A minibinder for a Penicillium ParB/Sulfiredoxin domain-containing protein

The target was a ParB/Sulfiredoxin domain-containing protein from Penicillium.

Target sequence: MQRTIFTDNEMQVARERRVKYLGTVKVNIAEIEFEPPLPQDLDLDNLERLRGIFRKQGCRRFEVNHFIPAIVSQDAFEAAVLRAQIRSHDLLNSGEQIPTLKFEKGQLKALHGRHRLQVGSELLAPVERWWTVDLYLNHIGKDLRQSLVEEYSNEKAPTDGEIYWRVRQYEAEQNENSRQRWGKRSRDLRKAREREYGASSKGLMG

Starting binder sequence: MTNEELVERLEEAVELLEEMAKDGTATEENLEDQRQRFAEAAEEILSAGDKELIRALFKIRERSFDAQDYIKAQR

Every structure and binding outcome here was predicted by computation, and nothing was measured.

1. The starting binder served as the template for Phe65→Tyr. Phe65, on helix 3, lay against target residues Gln85, Ile86 and Arg87. Predicted binding was weaker, and the change was dropped. The tyrosine still touched Ile86 and Arg87 and formed a hydrogen bond to the Gln85 backbone, but the binder shifted. Accommodating the hydroxyl may have cost more than the bond returned in this setting.

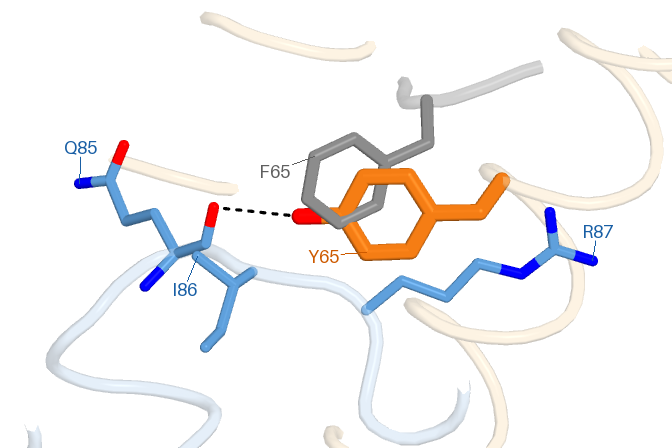
Phe65→Tyr, with the old side chain gray, the new one orange, and target Gln85, Ile86 and Arg87 blue. Each close-up shows one of several predicted models, with close polar atoms joined by dashes; the text counts only contacts that most of the models share.

2. Glu43→Leu replaced a helix 2 glutamate that rested on target Arg83 and formed a salt bridge with it. The mutant was far inferior by the score. It could not be placed reliably on the target, so its contacts were unknown. Leucine cannot pair with a charge, which suggests that the starting binder relied on this bridge.

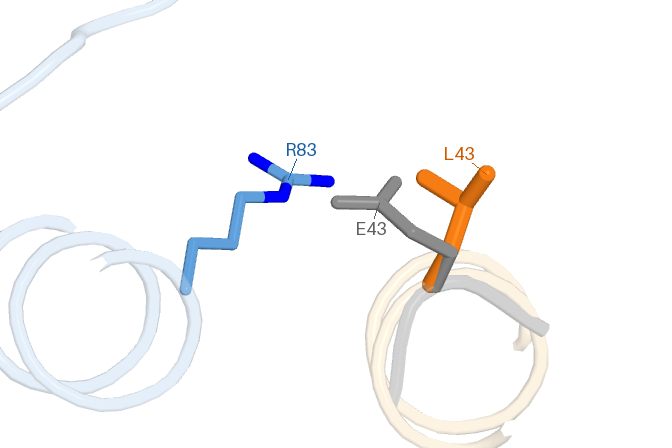
Glu43→Leu laid onto the template's pose, beside target Arg83.

3. Ala39→Ile/Glu43→Arg/Asp66→Met spanned helices 2 and 3. Ala39 grazed target Gln85, while Glu43 and Asp66 formed salt bridges with target Arg83 and Arg87, respectively. Predicted binding was much weaker, and no dependable complex emerged. Removing both acids and setting a positive charge opposite Arg83 probably spoiled the match to this basic patch, though no single change could be blamed.

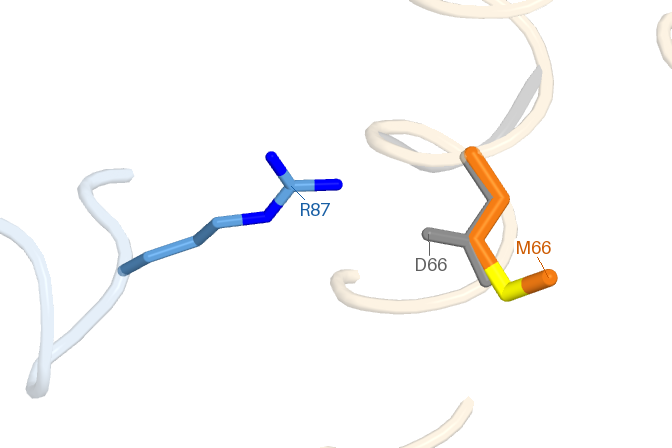
Asp66→Met laid onto the template's pose, beside target Arg87.

4. Phe38→Lys/Leu46→Ala/Leu57→Ile altered the side chains gathered around target Leu82. From helix 2, Phe38 also touched target Gln85, and Leu46 reached target Ala79 and Arg83; Leu57 approached from helix 3. By the score this mutant was far inferior, and its position was uncertain. A new charge and a shortened side chain plausibly broke up the nonpolar cover over Leu82.

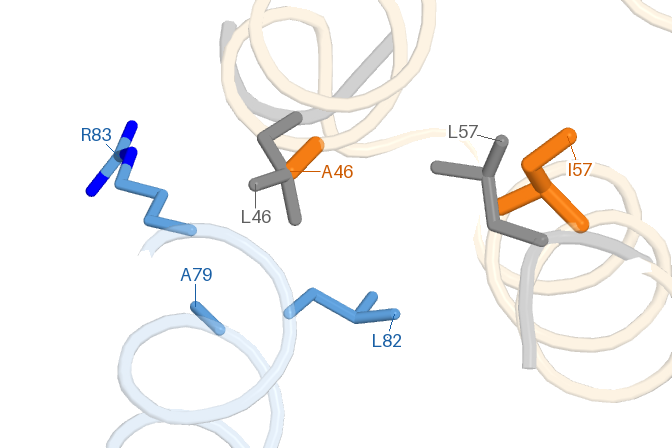
Leu46→Ala/Leu57→Ile on the template's pose, with target Ala79, Leu82 and Arg83.

5. The next mutant was Arg35→Lys/Phe58→Glu/Glu62→His. On helix 2, the Arg35 backbone hydrogen-bonded to target Gln85; on helix 3, Phe58 lay over target Glu78 and Leu82, and Glu62 paired with target Arg87. Much weaker binding was predicted, without a trustworthy arrangement of the chains. An acid beside Glu78 and the loss of a salt bridge were both possible causes.

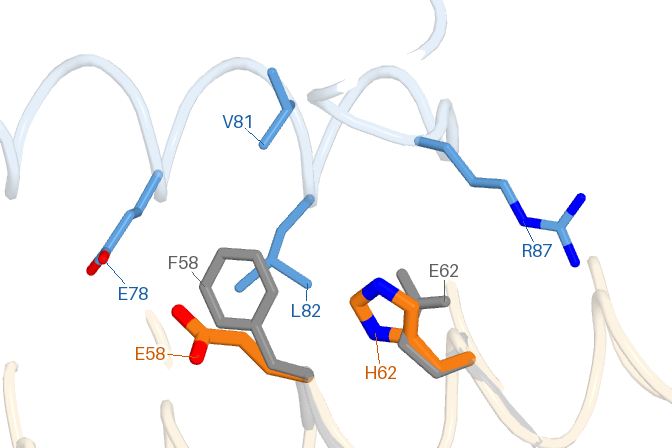
Phe58→Glu/Glu62→His on the template's pose, with target Glu78, Val81, Leu82 and Arg87.

6. Leu57→Val/Arg61→Asn/Phe65→Tyr lay wholly within helix 3. Leu57 and Arg61 touched target Leu82, Arg61 also hydrogen-bonded to the backbone of target Ile86, and Phe65 covered the target loop from Gln85 to Arg87. The mutant was far superior by the score and became the template. Val57 and Asn61 preserved their predecessors' contacts, and Tyr65 bonded to the Gln85 backbone. The binder shifted, bringing its Lys51 against target Asp75 and its Arg55 to target Asp75 and Glu78, while Arg35 and Phe38 left Gln85 and Glu43 lost its salt bridge. Since Tyr65 alone had been unfavorable, the shorter side chains at 57 and 61 may have allowed a seating that suited it.

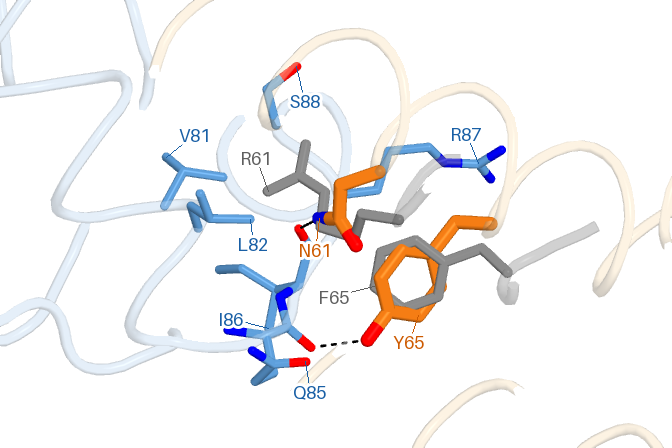
Arg61→Asn/Phe65→Tyr with target Leu82, Gln85, Ile86 and Arg87.

7. Lys22→Leu/Phe38→Val/Gln68→Ile placed a change in each helix. Only Phe38 had a steady partner, target Leu82. Predicted binding was weaker, so the template stood. In a shifted pose, Leu22 met target Ser186, Arg190 and Arg193, and binder Glu15 and Glu18 reached target Arg185. However, neither Val38 nor Ile68 held a contact, and binder Lys51 and Arg55 lost their salt bridges to target Asp75. The losses apparently outweighed the gains along helix 1.

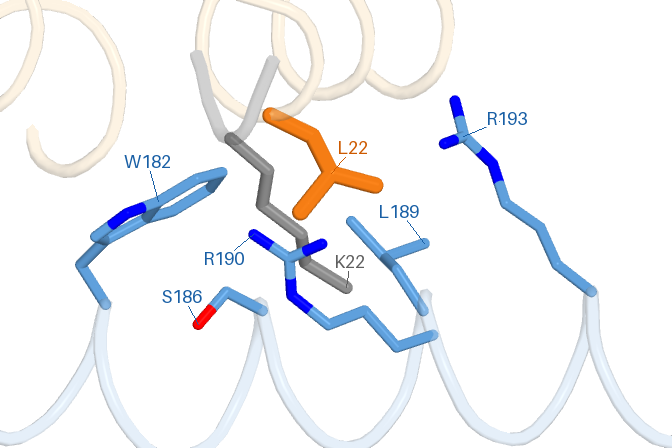
Lys22→Leu, with the old binder laid onto the new pose, near target Ser186, Arg190 and Arg193.

8. In Leu46→Trp/Arg55→His/Tyr65→Trp, the old leucine touched target Ala79, Leu82 and Arg83, the arginine bridged target Asp75 and Glu78, and the tyrosine held the target's Gln85–Arg87 loop. The result was inferior by the score. Trp46 touched Ala79 and target Glu104 but not Leu82, His55 hydrogen-bonded to Glu78, and Trp65 bonded to the backbone of target Ile86. Lost salt bridges and poorer coverage of Leu82, which binder Phe38 also left, were likely costs.

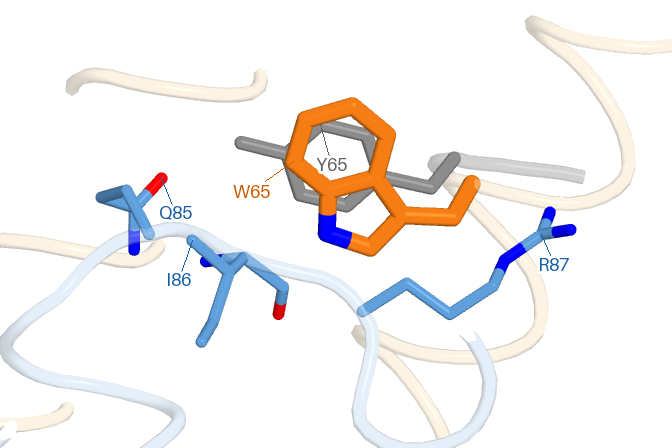
Tyr65→Trp with target Gln85, Ile86 and Arg87.

9. Ala39→Gln/Leu46→Trp/Glu62→Asp followed. Ala39 only brushed target Gln85, and Leu46 occupied the patch around target Leu82. Glu62 now lay against target Arg87 and Ser88, hydrogen-bonding to the serine's side chain and backbone. Predicted binding proved far weaker, with no reliable pose. Aspartate may have been too short to keep those bonds, and the bulkier helix 2 residues may have added crowding.

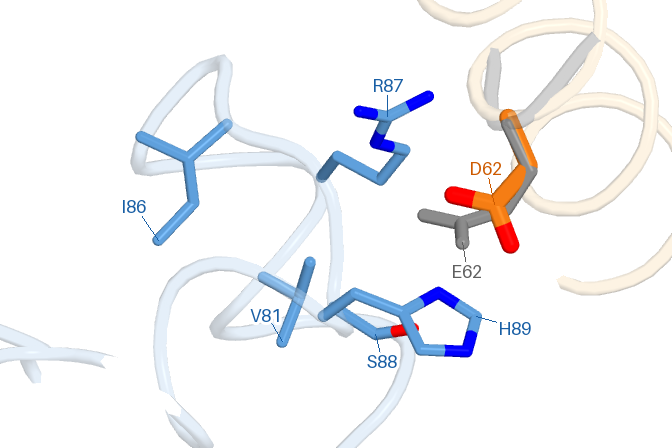
Glu62→Asp on the template's pose, near target Arg87, Ser88 and His89.

10. Leu46→Gly/Phe58→Tyr/Glu62→Lys replaced the leucine on target Leu82, the ring on target Glu78, Val81 and Ser88, and the acid bonded to Ser88. This combination was far inferior by the score and gave no credible complex. Glycine offers no side chain for packing and tends to loosen helices, while lysine would bring a positive charge near target Arg87. Either could have contributed, and the tyrosine's effect was not separable.

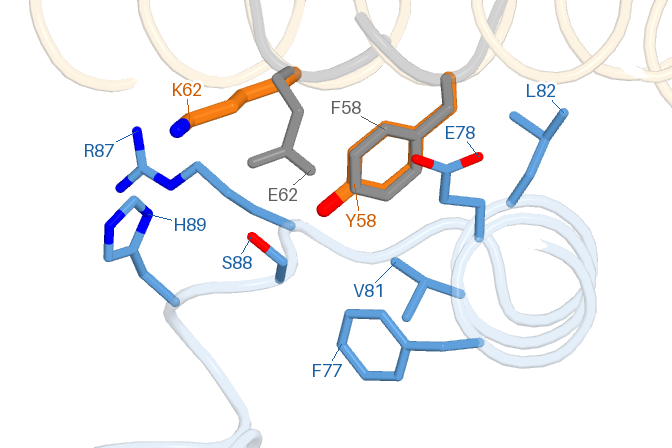
Phe58→Tyr/Glu62→Lys on the template's pose, with target Glu78, Val81, Arg87 and Ser88.

11. Leu46→Phe was made alone, at the residue seated among target Ala79, Leu82 and Arg83. Predicted binding was much weaker, and the ring's contacts could not be assigned. Nonpolar character was evidently not enough here: the site seemed to suit the compact, branched shape of leucine better than a broad, rigid ring.

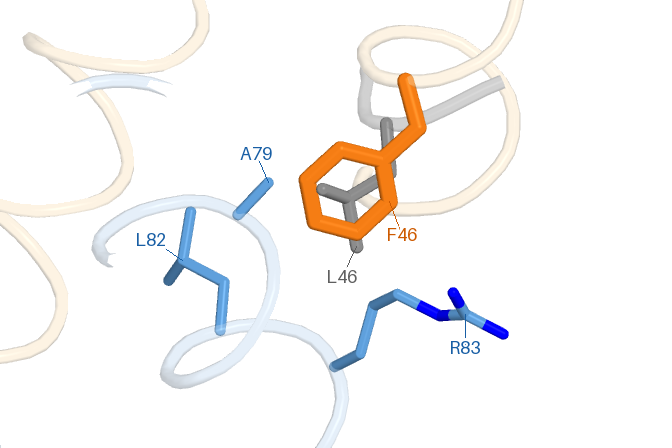
Leu46→Phe with target Ala79, Leu82 and Arg83.

12. Leu46→Phe/Ile54→Leu/Tyr65→Phe joined the same change to two on helix 3, where Ile54 touched target Ala79 and Tyr65 bonded to the backbone of target Gln85. By the score, the mutant was far inferior. In a shifted pose, Phe46 reached Ala79 and target Arg83 but missed target Leu82, Leu54 made only glancing contact, and Phe65 covered the loop without a hydrogen bond. Looser packing and the missing bond probably both mattered.

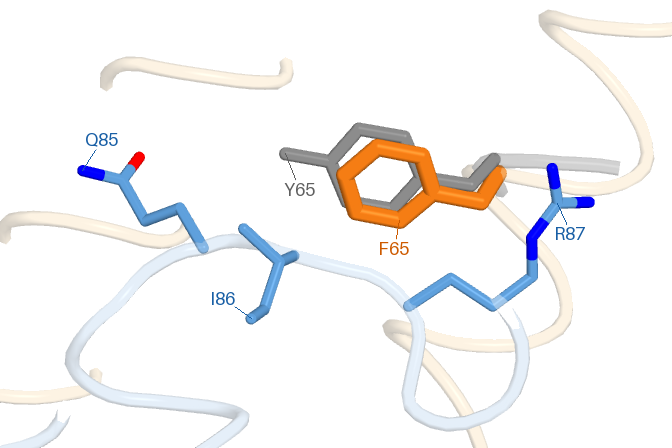
Tyr65→Phe with target Gln85, Ile86 and Arg87.

13. Lys22→Leu by itself replaced a helix 1 lysine that had no lasting contact with the target. Predicted binding was stronger, and the change was carried forward. As the binder shifted, Leu22 settled against target Arg190 and Arg193, and binder Glu18 met target Trp182 and formed a salt bridge with target Arg185. Binder Glu62 and Asp66 lost contacts with target Arg87. Leucine probably suited the nonpolar stems of the arginines, and its success alone pointed to Val38, Ile68 or both as the liability in mutant 7.

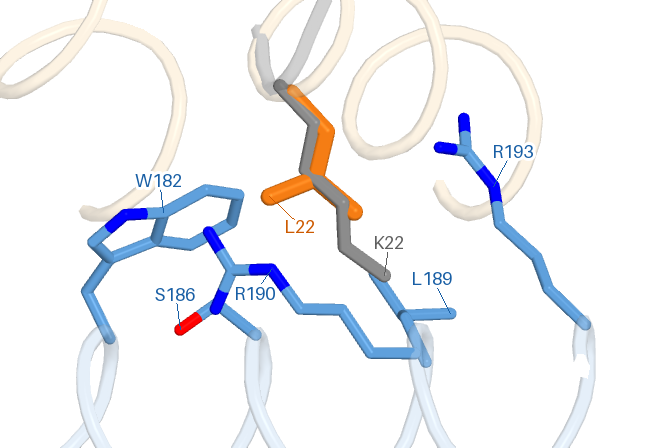
Lys22→Leu, with the old binder laid onto the new pose, near target Trp182, Arg190 and Arg193.

14. Glu15→Tyr/Glu19→Lys/Asp69→Asn exchanged three acids. On helix 1, Glu15 skimmed target Arg185 and Glu19 paired with target Arg193; on helix 3, Asp69 paired with target Arg87. The mutant was far inferior to the new template by the score. Tyr15 lay on target Leu189, Lys19 scarcely reached Arg193, and Asn69 hydrogen-bonded to target Ser178. Although binder Glu62 gained a salt bridge to target Arg181, a less negative face probably matched this arginine-rich surface poorly.

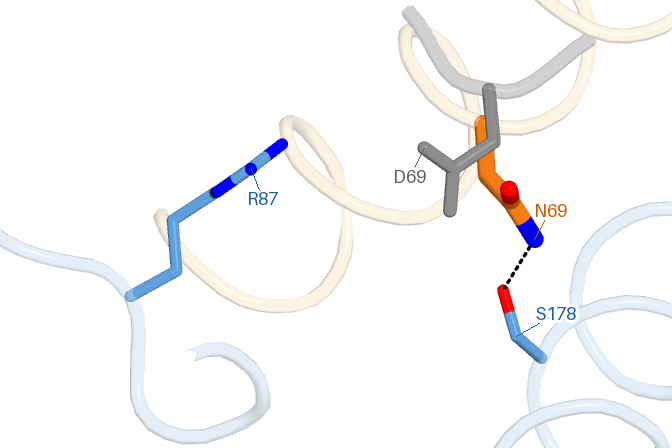
Asp69→Asn with target Arg87 and Ser178.

15. Glu19→Leu/Thr25→Ile/Gln34→Ile replaced the partner of target Arg193, along with a loop threonine and a helix 2 glutamine that lacked steady target contacts. Superior by the score, this mutant became the template. Leu19 and binder Glu15 both rested on target Leu189, and binder Glu62 returned to target Arg87, though binder Phe38 left target Leu82. Neither isoleucine engaged the target. Covering Leu189 was a plausible source of the gain, but indirect effects of the isoleucines could not be excluded.

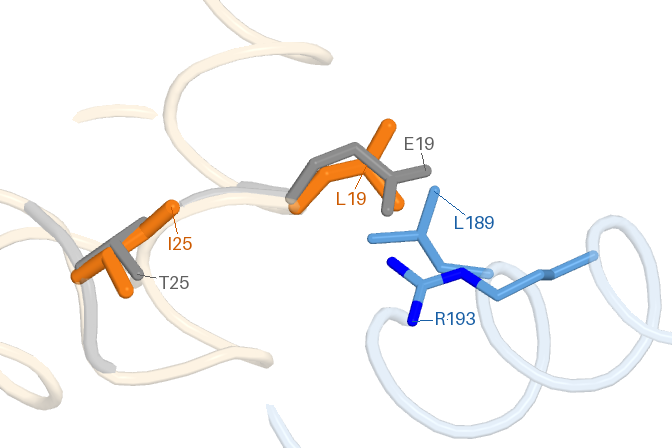
Glu19→Leu/Thr25→Ile with target Leu189 and Arg193.

16. Leu19→Glu/Leu22→Phe/Lys51→Glu involved both contact regions. The leucines shared target Leu189, Leu22 also touched target Ser186 and Arg190, and Lys51 on helix 3 formed a salt bridge with target Asp75. Weaker binding was predicted. Phe22 kept the leucine's partners, but Glu19 hardly touched the target, Glu51 sat close to the like-charged Asp75, and binder Glu15 lost its hold on target Arg185 and Leu189. Repulsion and the uncovering of Leu189 seemed likelier causes than the ring.

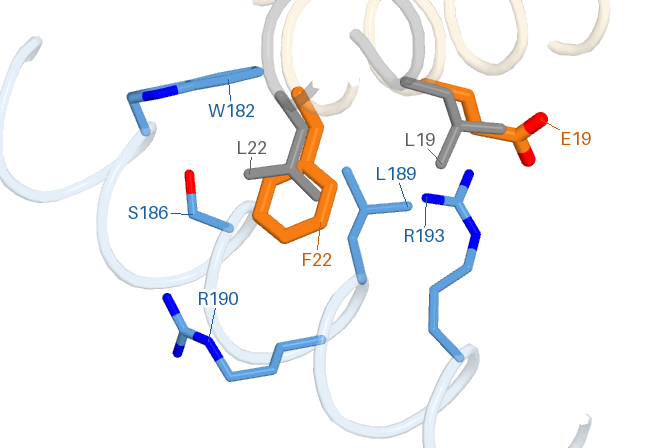
Leu19→Glu/Leu22→Phe with target Ser186, Leu189, Arg190 and Arg193.

17. In Leu22→Val/Phe58→Lys/Glu62→Asp, the leucine had touched target Ser186, Leu189 and Arg190, the phenylalanine had covered target Glu78, Val81, Leu82 and Ser88, and the glutamate had bonded to Ser88. Predicted binding was far weaker, and the binder found no well-defined position. A charge on the nonpolar Val81–Leu82 patch could account for this, as could the shorter reach of the other two residues.

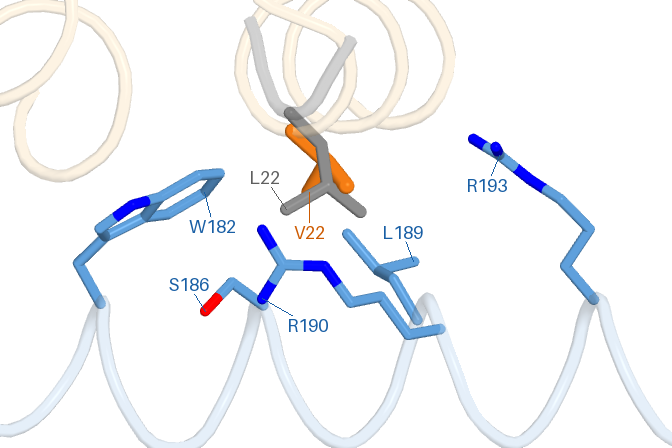
Leu22→Val with target Ser186, Leu189 and Arg190.

18. Ala21→Glu/Asp23→Ala/Arg63→Glu redistributed charge. On helix 1, Ala21 sat against target Trp182 and Asp23 paired with target Arg193; on helix 3, Arg63 lay near the like-charged target Arg185. The mutant was far inferior by the score, with no dependable pose. Any relief of repulsion at position 63 was perhaps overwhelmed by pressing an acid against Trp182 and removing a salt bridge.

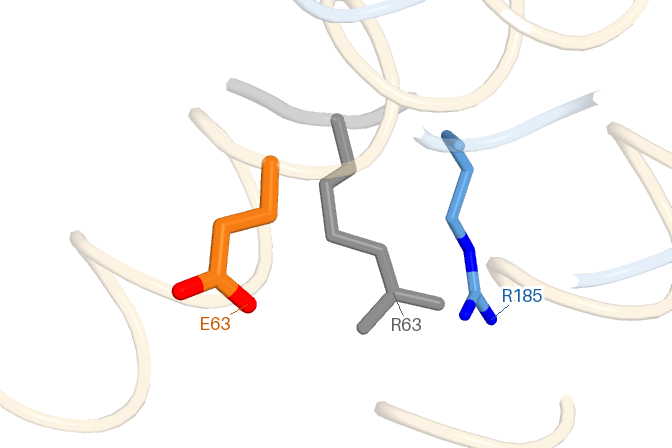
Arg63→Glu laid onto the template's pose, beside target Arg185.

The best design was mutant 15, which was far superior to the starting binder by the score and had a confidently predicted interface. It carried Glu19→Leu/Lys22→Leu/Thr25→Ile/Gln34→Ile/Leu57→Val/Arg61→Asn/Phe65→Tyr.

Final binder sequence: MTNEELVERLEEAVELLELMALDGIATEENLEDIRQRFAEAAEEILSAGDKELIRAVFKINERSYDAQDYIKAQR

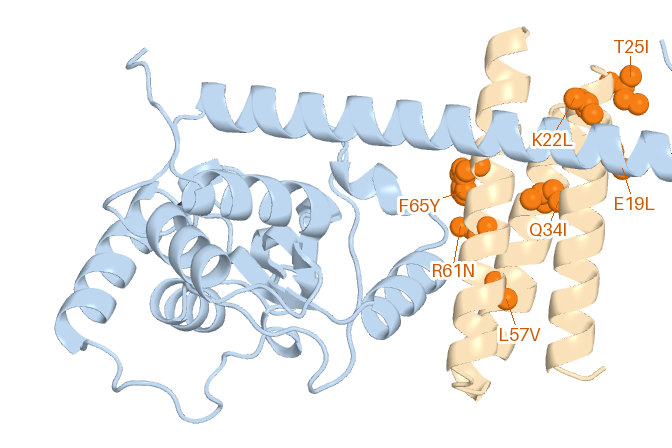
The final complex, with the target pale blue, the binder pale orange, and side chains that differ from the start as orange spheres.

The predictions favored a binder that covered two regions of the target. Around target Ala79, Val81 and Leu82, they favored nonpolar side chains: binder Leu46, Ile54, Val57 and Phe58, with the most direct evidence for leucine at 46. Polar contacts bordered this patch. Binder Lys51 and Arg55 met the target acids Asp75 and Glu78, while binder Asn61, Glu62, Tyr65 and Asp69 engaged target Ile86 to Ser88. Tyrosine at 65 was favored only in the company of Val57 and Asn61.

Along the target helix from Ser178 to Arg193, the predictions favored nonpolar contacts flanked by acids. Binder Leu19 and Leu22 covered target Leu189, and binder Ala21, Ala67 and Tyr70 lay against target Trp182. Binder Glu15, Glu18, Asp23 and Asp66 paired with the surrounding arginines.

The predictions disfavored every mutant with a smaller or aromatic residue at binder position 46, a charge at 58, a replacement for Glu62, or an acid at 21 or 51, although most of these changes were tested only in combination. Removing acids that faced target arginines was usually unfavorable too, but a salt bridge could be given up when new contacts took its place.